The surface covered by this nanobody lay mostly along the strands of ThiS, a sulfur carrier protein from Bacteroidota, and took in neighbouring loops and a bit of helix. It mixed hydrophobic side chains with charged and polar ones.

The target sequence was: MEILLNNKPDKIEGFKKLTVKELLNLKKYTYKMLIVRVNDKTVKSDDYEKTYIKEGDNVAVIHLMTGG

The starting nanobody was: QVQLVESGGGSVQAGGSLRLSCAASGSSYKIIAMGWFRQAPGKEREGVAALLLDVDEAYYANSVKGRFTVSLDNAKNTVYLQMNSLKPEDTALYYCAATTLRISRSGRRDYYLYWGQGTQVTVSA

Backbone model:
């Protein structure tokens, strides 16, 4: 499937949809203080495992802090 | 565009409390997160606490969990940091930061990080 990730097309092989948690693991986003938005809605960390990303979604993953 | 003004810093003895405030002004962009960073002499700036404004979620550094609380006054775009049980190692210049969003006419989502000038916190033994 293909999404827009941080304003860039991103092709994700082997999925028709995936959770936010799965995306973070796949992309190895390891920072604890992330802002995750799917189609302009912020996703709480408790909702990462139950929020789905599908074909054509607009996704942002932003690091809130550095060095910490 | 966005200006951040910190206040509430000062000197206290270990075990004391302080409350920092950070007021955001200038409203060209939507603020989506606000937080606190600190820098001690000779050390790198580190994240302390942050709040996502459109959901009820806060993040804390492990070194401050249980002692510090971040909160928001939505009507004033003001974030607070309540610091309890202060230790000498909390001595630092504390900076407010804000993450803003601008959606361009082409639909790009551009995120910007703004910083305050900092407020000093000094904790004596």
């Amino acid at each position: 499937m293909e999404i827009l990730l941080n304003n860039k097309p991103d092709k994700i092989e082997g999925f028709k949809k995936l959770t936010v948690k799965e995306l973070l693991n796949l992309k190895k986003y390891t920072y604890k203080m992330l802002i995750v938005r799917v189609n302009d809605k912020t996703v709480k960390s408790d909702d990462y495992e139950k929020t789905y990303i599908k074909e054509g979604d607009n996704v942002a993953v932003i690091h809130l802090m550095t060095g910490g | 565009q966005v200006q951040l003004v910190e206040s509430g810093g000062g000197s206290v003895q270990a075990g004391g409390s302080l409350r920092l405030s950070c007021a955001a002004s200038g409203s060209s962009y939507k603020i989506i997160a606000m937080g606190w960073f600190r820098q001690a002499p000779g050390k790198e700036r580190e994240g302390v606490a942050a709040l996502l404004l459109d959901v009820d979620e806060a993040y804390y550094a492990n070194s401050v969990k249980g002692r510090f609380t971040v909160s928001l006054d939505n009507a004033k775009n003001t974030v607070y940091l309540q610091m309890n049980s202060l230790k000498p190692e909390d001595t630092a210049l504390y900076y407010c930061a804000a993450t803003t969003l601008r959606i361009s006419r082409s639909g790009r989502r551009d995120y910007y990080l703004y910083w305050g000038q900092g407020t000093q916190v000094t904790v004596s033994a």

Residues are numbered sequentially along each chain, not by an antibody scheme. All the structures and effects you will meet came from computation, and none from experiment. Each mutant was built on the best design so far, which I will call the reference.

We began with Ile32 to Leu in the nanobody's CDR1 and Leu113 to Arg in CDR3, and computed binding went down sharply. Ile32 had rested on the target's Ile35, whereas the leucine only grazed the target's Arg37. Position 113 made no lasting contact either way. The whole nanobody shifted, loosening the hold of its Glu57 on the target's Lys44 and Ser45.

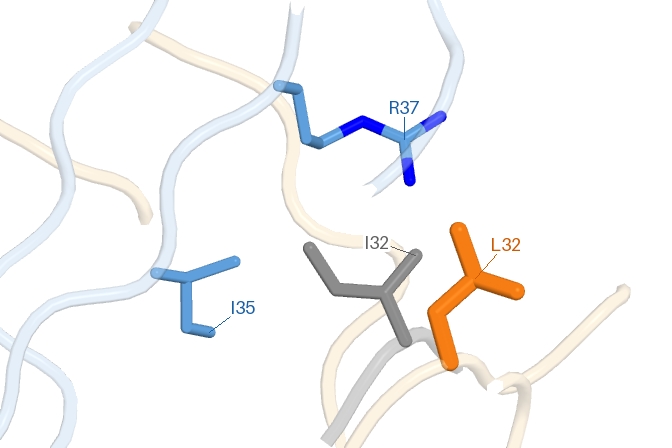
Ile32 to Leu near target Ile35 and Arg37, with the old side chain gray, the new one orange and target residues blue. The close-ups each come from a single predicted structure, whose polar contacts are dashed; the text goes by what most predictions agree on, which may be fewer bonds.

The next mutant repeated Ile32 to Leu and Leu113 to Arg and added Thr99 to Trp in CDR3, a combination predicted to boost binding. Threonine had touched the target's Ile35, but the broad tryptophan ring reached Leu64 too. Leu32 now lay against the target's Ile35 and Arg37, and Arg113 hydrogen-bonded to its backbone at Thr66 and Gly67. Only Trp99 separated this mutant from the previous one, so it earned the credit, probably by bridging those hydrophobic residues. All three mutations entered the reference.

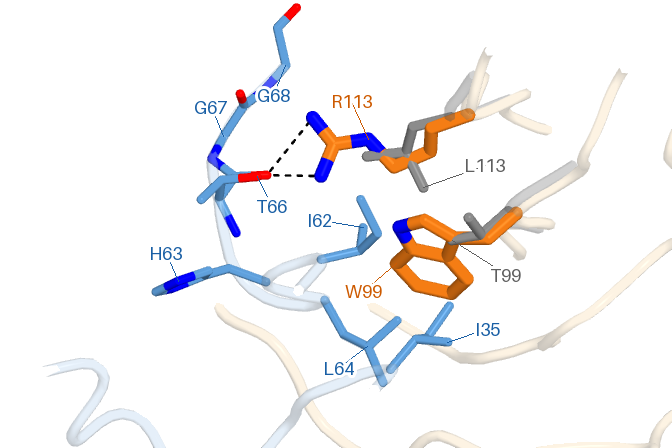
Leu113 to Arg and Thr99 to Trp, with target Ile35, Leu64, Thr66 and Gly67.

Arg108 to His and Tyr111 to Phe, both in CDR3, were predicted to be harmless. Histidine kept the contact with the target's Asn7, and phenylalanine sat on its Arg37, Ala60 and Ile62 as tyrosine had, suggesting that the hydroxyl was dispensable. With nothing gained, the reference stayed.

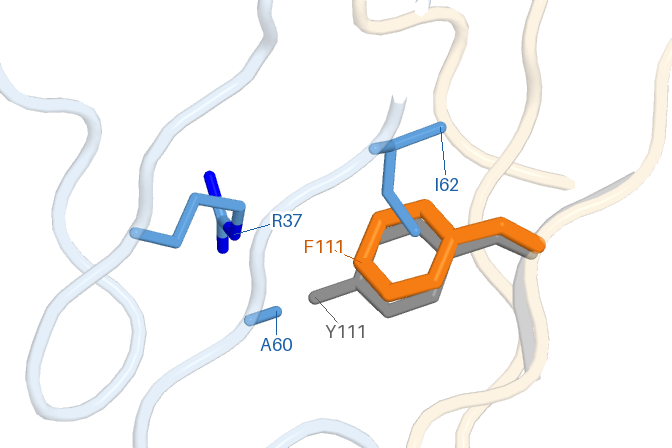
Tyr111 to Phe beside target Arg37, Ala60 and Ile62.

With Leu52 to Ile and Asp54 to Asn in CDR2, plus Leu101 to Ile in CDR3, computed binding hardly moved. Isoleucine 52 made firmer contact with the target's Ile35 and Leu64, while position 101 remained peripheral. Asn54 gave up the aspartate's salt bridge to target Arg37 and hydrogen bond to Thr42. Perhaps gain and loss cancelled, and none of these was kept.

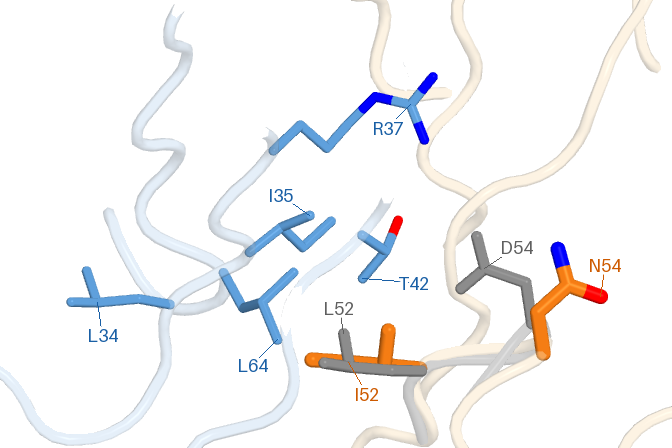
Leu52 to Ile and Asp54 to Asn, with target Ile35, Arg37, Thr42 and Leu64.

Then came Asp54 to Glu and, in CDR3, Tyr112 to Asn, which together were predicted to be helpful. The longer acid kept the same bonds to the target's Arg37 and Thr42, and position 112 had no stable contact before or after. The nanobody's Leu52 settled onto target Ile35, but the contacts offered no clear explanation. This became the reference.

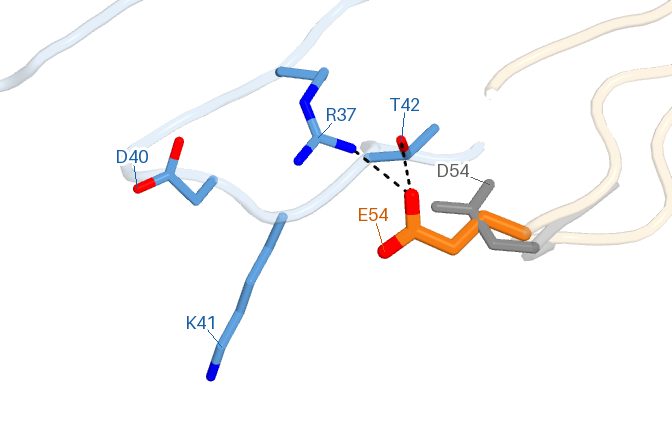
Asp54 to Glu beside target Arg37 and Thr42.

Computed binding went down steeply with Leu32 to His in CDR1 and Val55 to Phe in CDR2. The more polar histidine only skimmed the target's Ile35 and Arg37, where leucine had fitted closely. Phenylalanine kept the valine's partners, target Thr42 and Lys44, but the neighbouring Glu54 lost its salt bridge. Either mutation could have been responsible.

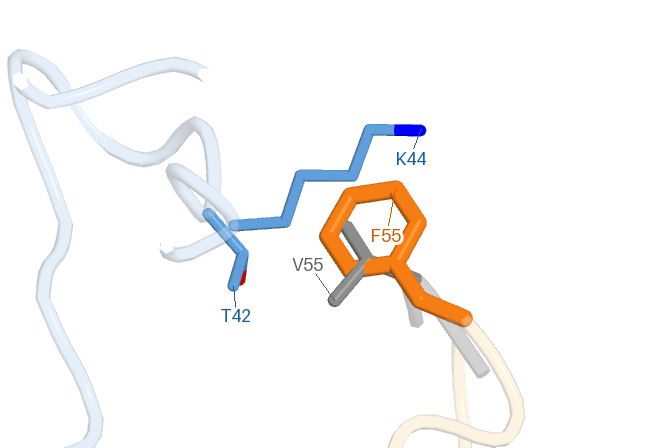
Val55 to Phe beside target Thr42 and Lys44.

Changing both Arg108 and Arg109 to His in CDR3 was predicted to diminish binding. His108 now only brushed the target's Asn7. His109 retained a backbone hydrogen bond to that residue but lost the arginine's salt bridge to target Asp40 and its contact with Asn58. Since His108 had been tolerated earlier, the likelier cause was a shorter, mostly neutral side chain at 109.

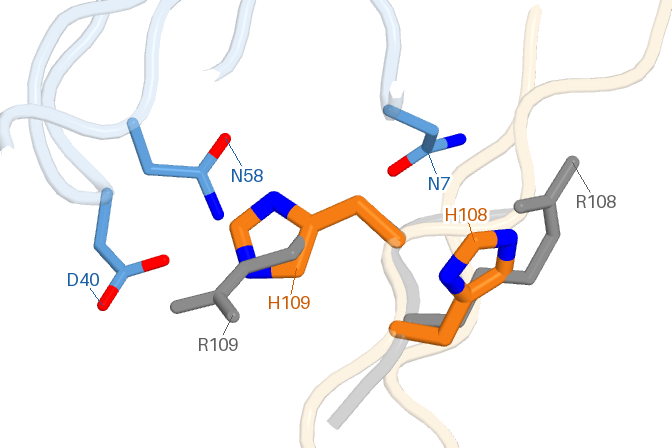
Arg109 to His and Arg108 to His, with target Asn7, Asp40 and Asn58.

Lys30 to Phe and Ala33 to Leu in CDR1, with Ala50 to Gln in CDR2, were predicted to be very harmful. Phe30 removed a positive charge near the target's Arg37 but found no partner. Leu33 added target Leu64 to the alanine's contact with Ile35, and Gln50 pressed on Met33 and Leu64, where alanine had made little contact. Meanwhile the nanobody's Tyr59 and Arg113 lost their hydrogen bonds to the target backbone, so I suspect crowding.

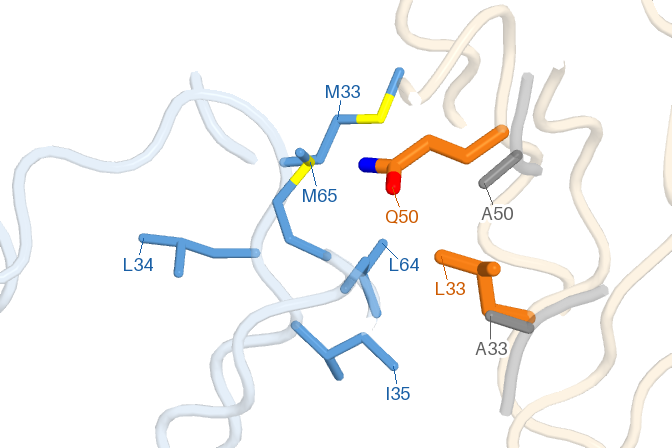
Ala33 to Leu and Ala50 to Gln, with target Met33, Ile35 and Leu64.

For Glu54 to Ser and Tyr59 to Glu, both in CDR2, computed binding went down. Serine kept the hydrogen bond to the target's Thr42 but could not form the salt bridge. Glu59 still touched target Met33, yet lost the tyrosine's contact with Leu64 and its hydrogen bond to the Leu34 backbone. A charge may have been unwelcome on that greasy patch.

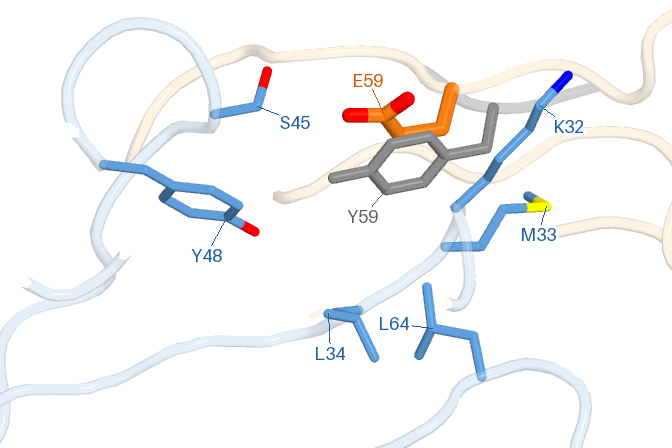
Tyr59 to Glu beside target Met33, Leu34 and Leu64.

Tyr59 to Phe in CDR2 and Arg113 to Ser in CDR3 made computed binding go up. Both removed hydrogen bonds to the target backbone, at Leu34 and Thr66 respectively. Phe59 lay against the target's Lys32 and Met33, while Ser113 had no regular partner. The nanobody's Ala33 and framework Phe37 gained contact with target Leu64, and its Arg45 with Thr66. Closer seating may have outweighed the lost bonds, and the pair joined the reference.

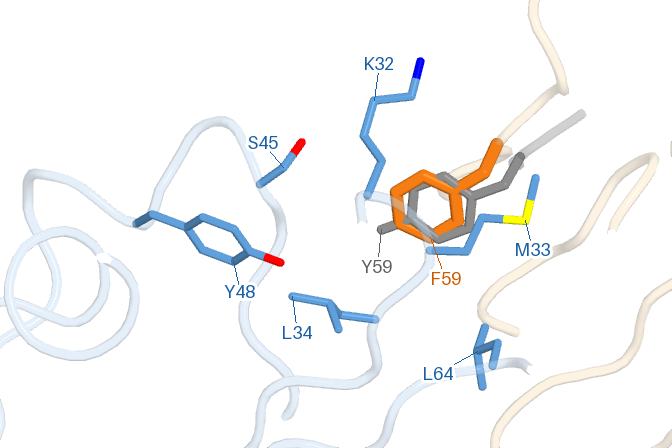
Tyr59 to Phe beside target Lys32, Met33, Leu34 and Leu64.

Leu32 to Asp in CDR1, paired with Leu52 to Ile in CDR2, was predicted to be harmful. Aspartate formed a salt bridge with the target's Arg37, which might sound attractive. But both positions had rested on target Ile35, and neither now held it firmly. The new charge pair apparently did not repay the lost hydrophobic contact.

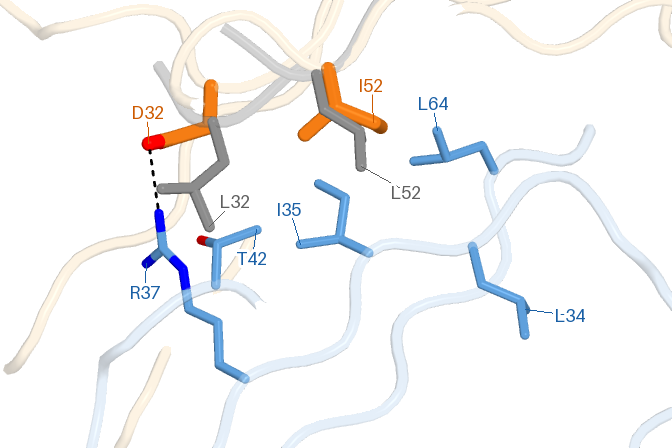
Leu52 to Ile and Leu32 to Asp, with target Ile35 and Arg37.

Leu32 to Phe in CDR1 and Glu54 to Val in CDR2 were predicted to diminish binding greatly. The ring stayed on the target's Arg37 but left Ile35, while valine lost the glutamate's bonds to Arg37 and Thr42. Being hydrophobic was seemingly not enough at 32, though the loss at 54 could also have explained the drop.

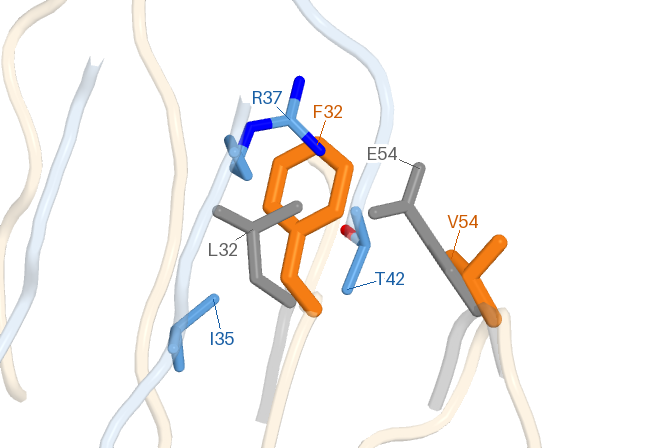
Leu32 to Phe and Glu54 to Val, with target Ile35, Arg37 and Thr42.

When Glu54 went to Tyr and Glu57 to Pro in CDR2, computed binding went down a long way. Neither replacement kept a stable contact. Besides the bonds at 54, this cost Glu57's contact with the target's Lys44 and its hydrogen bonds to the side chain and backbone of Ser45. Proline has no polar side chain to supply those, and may also have bent the backbone.

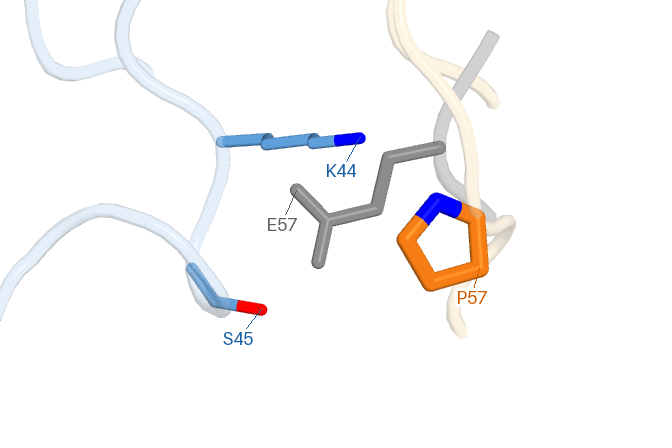
Glu57 to Pro beside target Lys44 and Ser45.

Phe59 to Ile in CDR2 and Tyr111 to Phe in CDR3 left computed binding about level. Isoleucine covered the target's Lys32 and Met33 as the ring had, and Phe111 again lay on Arg37, Ala60 and Ile62. Position 59 therefore seemed to need hydrophobic bulk rather than aromaticity. The reference was unchanged.

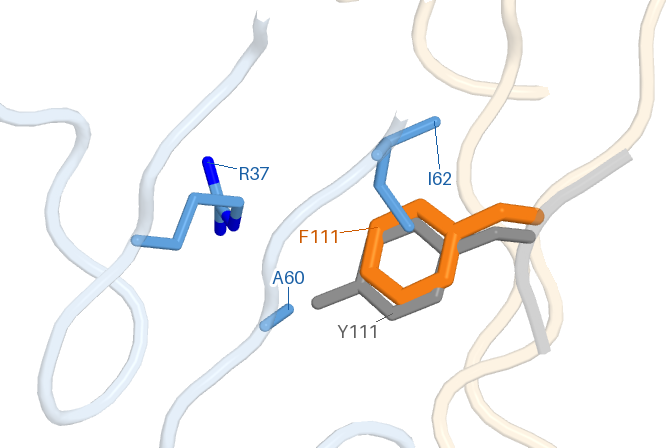
Tyr111 to Phe with target Arg37, Ala60 and Ile62.

Combining Leu52 to Arg in CDR2 with Tyr111 to Phe in CDR3 was predicted to diminish binding. Arginine traded the leucine's contact with target Ile35 for hydrogen bonds to the backbone of Lys32 and Leu34, and Phe111 slipped off target Arg37. Phe111 had twice been tolerated, so suspicion fell on placing a charge beside the hydrophobic patch.

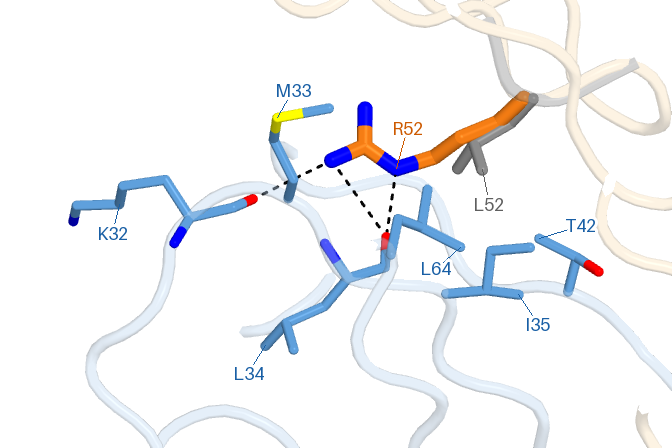
Leu52 to Arg beside target Lys32, Leu34 and Ile35.

Leu32 to Arg in CDR1 and Ala50 to Gln in CDR2 sent computed binding far down. Arginine abandoned the target's Ile35 and put a positive charge beside Arg37, where repulsion would be expected. Glutamine again filled the space by target Met33 and Leu64 that alanine had left open, and the nanobody's Ala33 lost contact with Leu64.

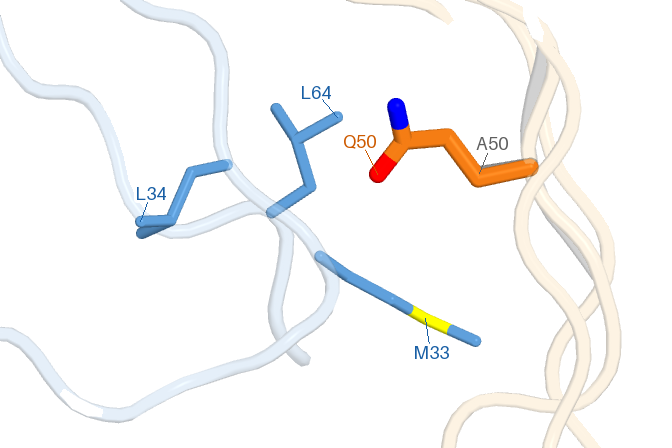
Ala50 to Gln beside target Met33 and Leu64.

Another CDR2 pair, Val55 to Asp and Glu57 to Gly, was predicted to be strongly harmful. Aspartate gained a hydrogen bond to the backbone of target Lys44 but lost the valine's contact with Thr42. Glycine, having no side chain, gave up everything Glu57 had done at target Lys44 and Ser45. As with proline, losing that anchor was a plausible cause.

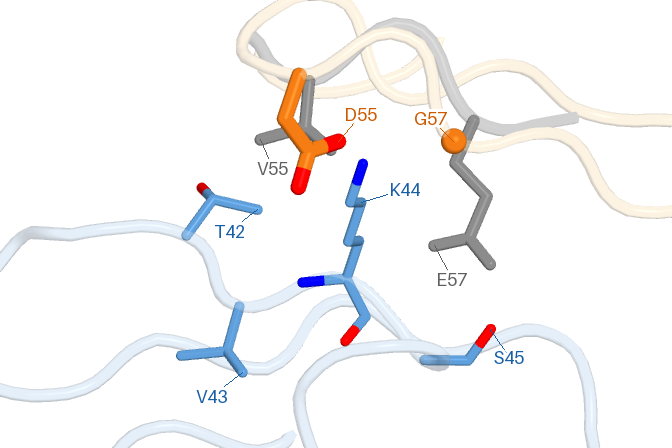
Val55 to Asp and Glu57 to Gly, with target Thr42, Lys44 and Ser45.

With Ala33 to Met in CDR1 and Ala50 to Trp in CDR2, computed binding went down heavily. Methionine kept the alanine's contact with the target's Leu64 but lost Ile35, while tryptophan leaned on target Met33. The nanobody's Phe37 came away from target Leu64 and Met65, as though the added bulk had propped the surfaces apart.

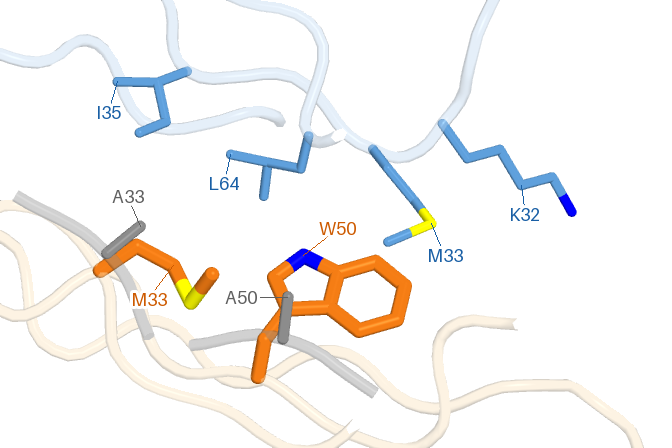
Ala33 to Met and Ala50 to Trp, with target Met33, Ile35 and Leu64.

The best design overall was thus the reference that gained Phe59 and Ser113, and it also carried Leu32, Glu54, Trp99 and Asn112. Its predicted binding was far better than at the start, and its interface was modelled with confidence.

Its sequence was: QVQLVESGGGSVQAGGSLRLSCAASGSSYKILAMGWFRQAPGKEREGVAALLLEVDEAFYANSVKGRFTVSLDNAKNTVYLQMNSLKPEDTALYYCAAWTLRISRSGRRDYNSYWGQGTQVTVSA

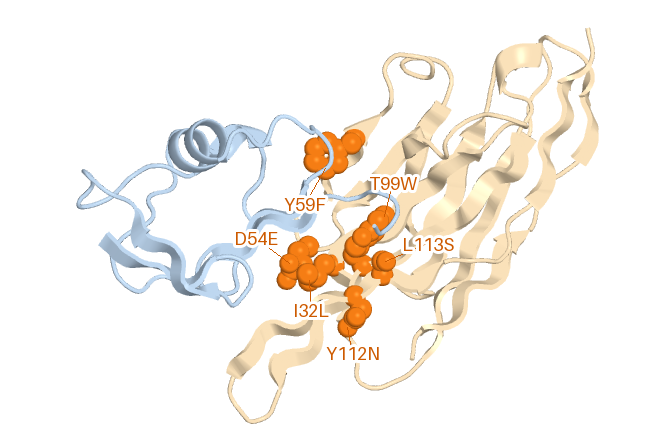
The whole final complex, with the target pale blue, the nanobody pale orange and side chains that differ from the start as orange spheres.

So what did this target want? Above all, the predictions favored hydrophobic cover for its Ile35 and Leu64. The nanobody's Trp99 spanned both and had the clearest evidence behind it, with leucines at 32 and 52 and framework Phe37 completing the cover. They also favored phenylalanine or isoleucine at 59, against target Lys32 and Met33, and an aromatic ring at 111, over target Arg37, Ala60 and Ile62.

Around that centre, the predictions favored Glu57 for the target's Ser45, Arg109 for its Asp40, and a compact valine at 55. An acid at 54 suited target Arg37 and Thr42, although one mutant with asparagine there held its own.

What they disfavored was enlarging the nanobody's alanines at 33 and 50, putting charges at 32, 52 or 59, and stripping the side chain from 57. Most of these lessons came from combined mutations, so they remain inferences. Still, a new hydrogen bond or salt bridge repeatedly failed to raise computed binding when the hydrophobic fit was disturbed.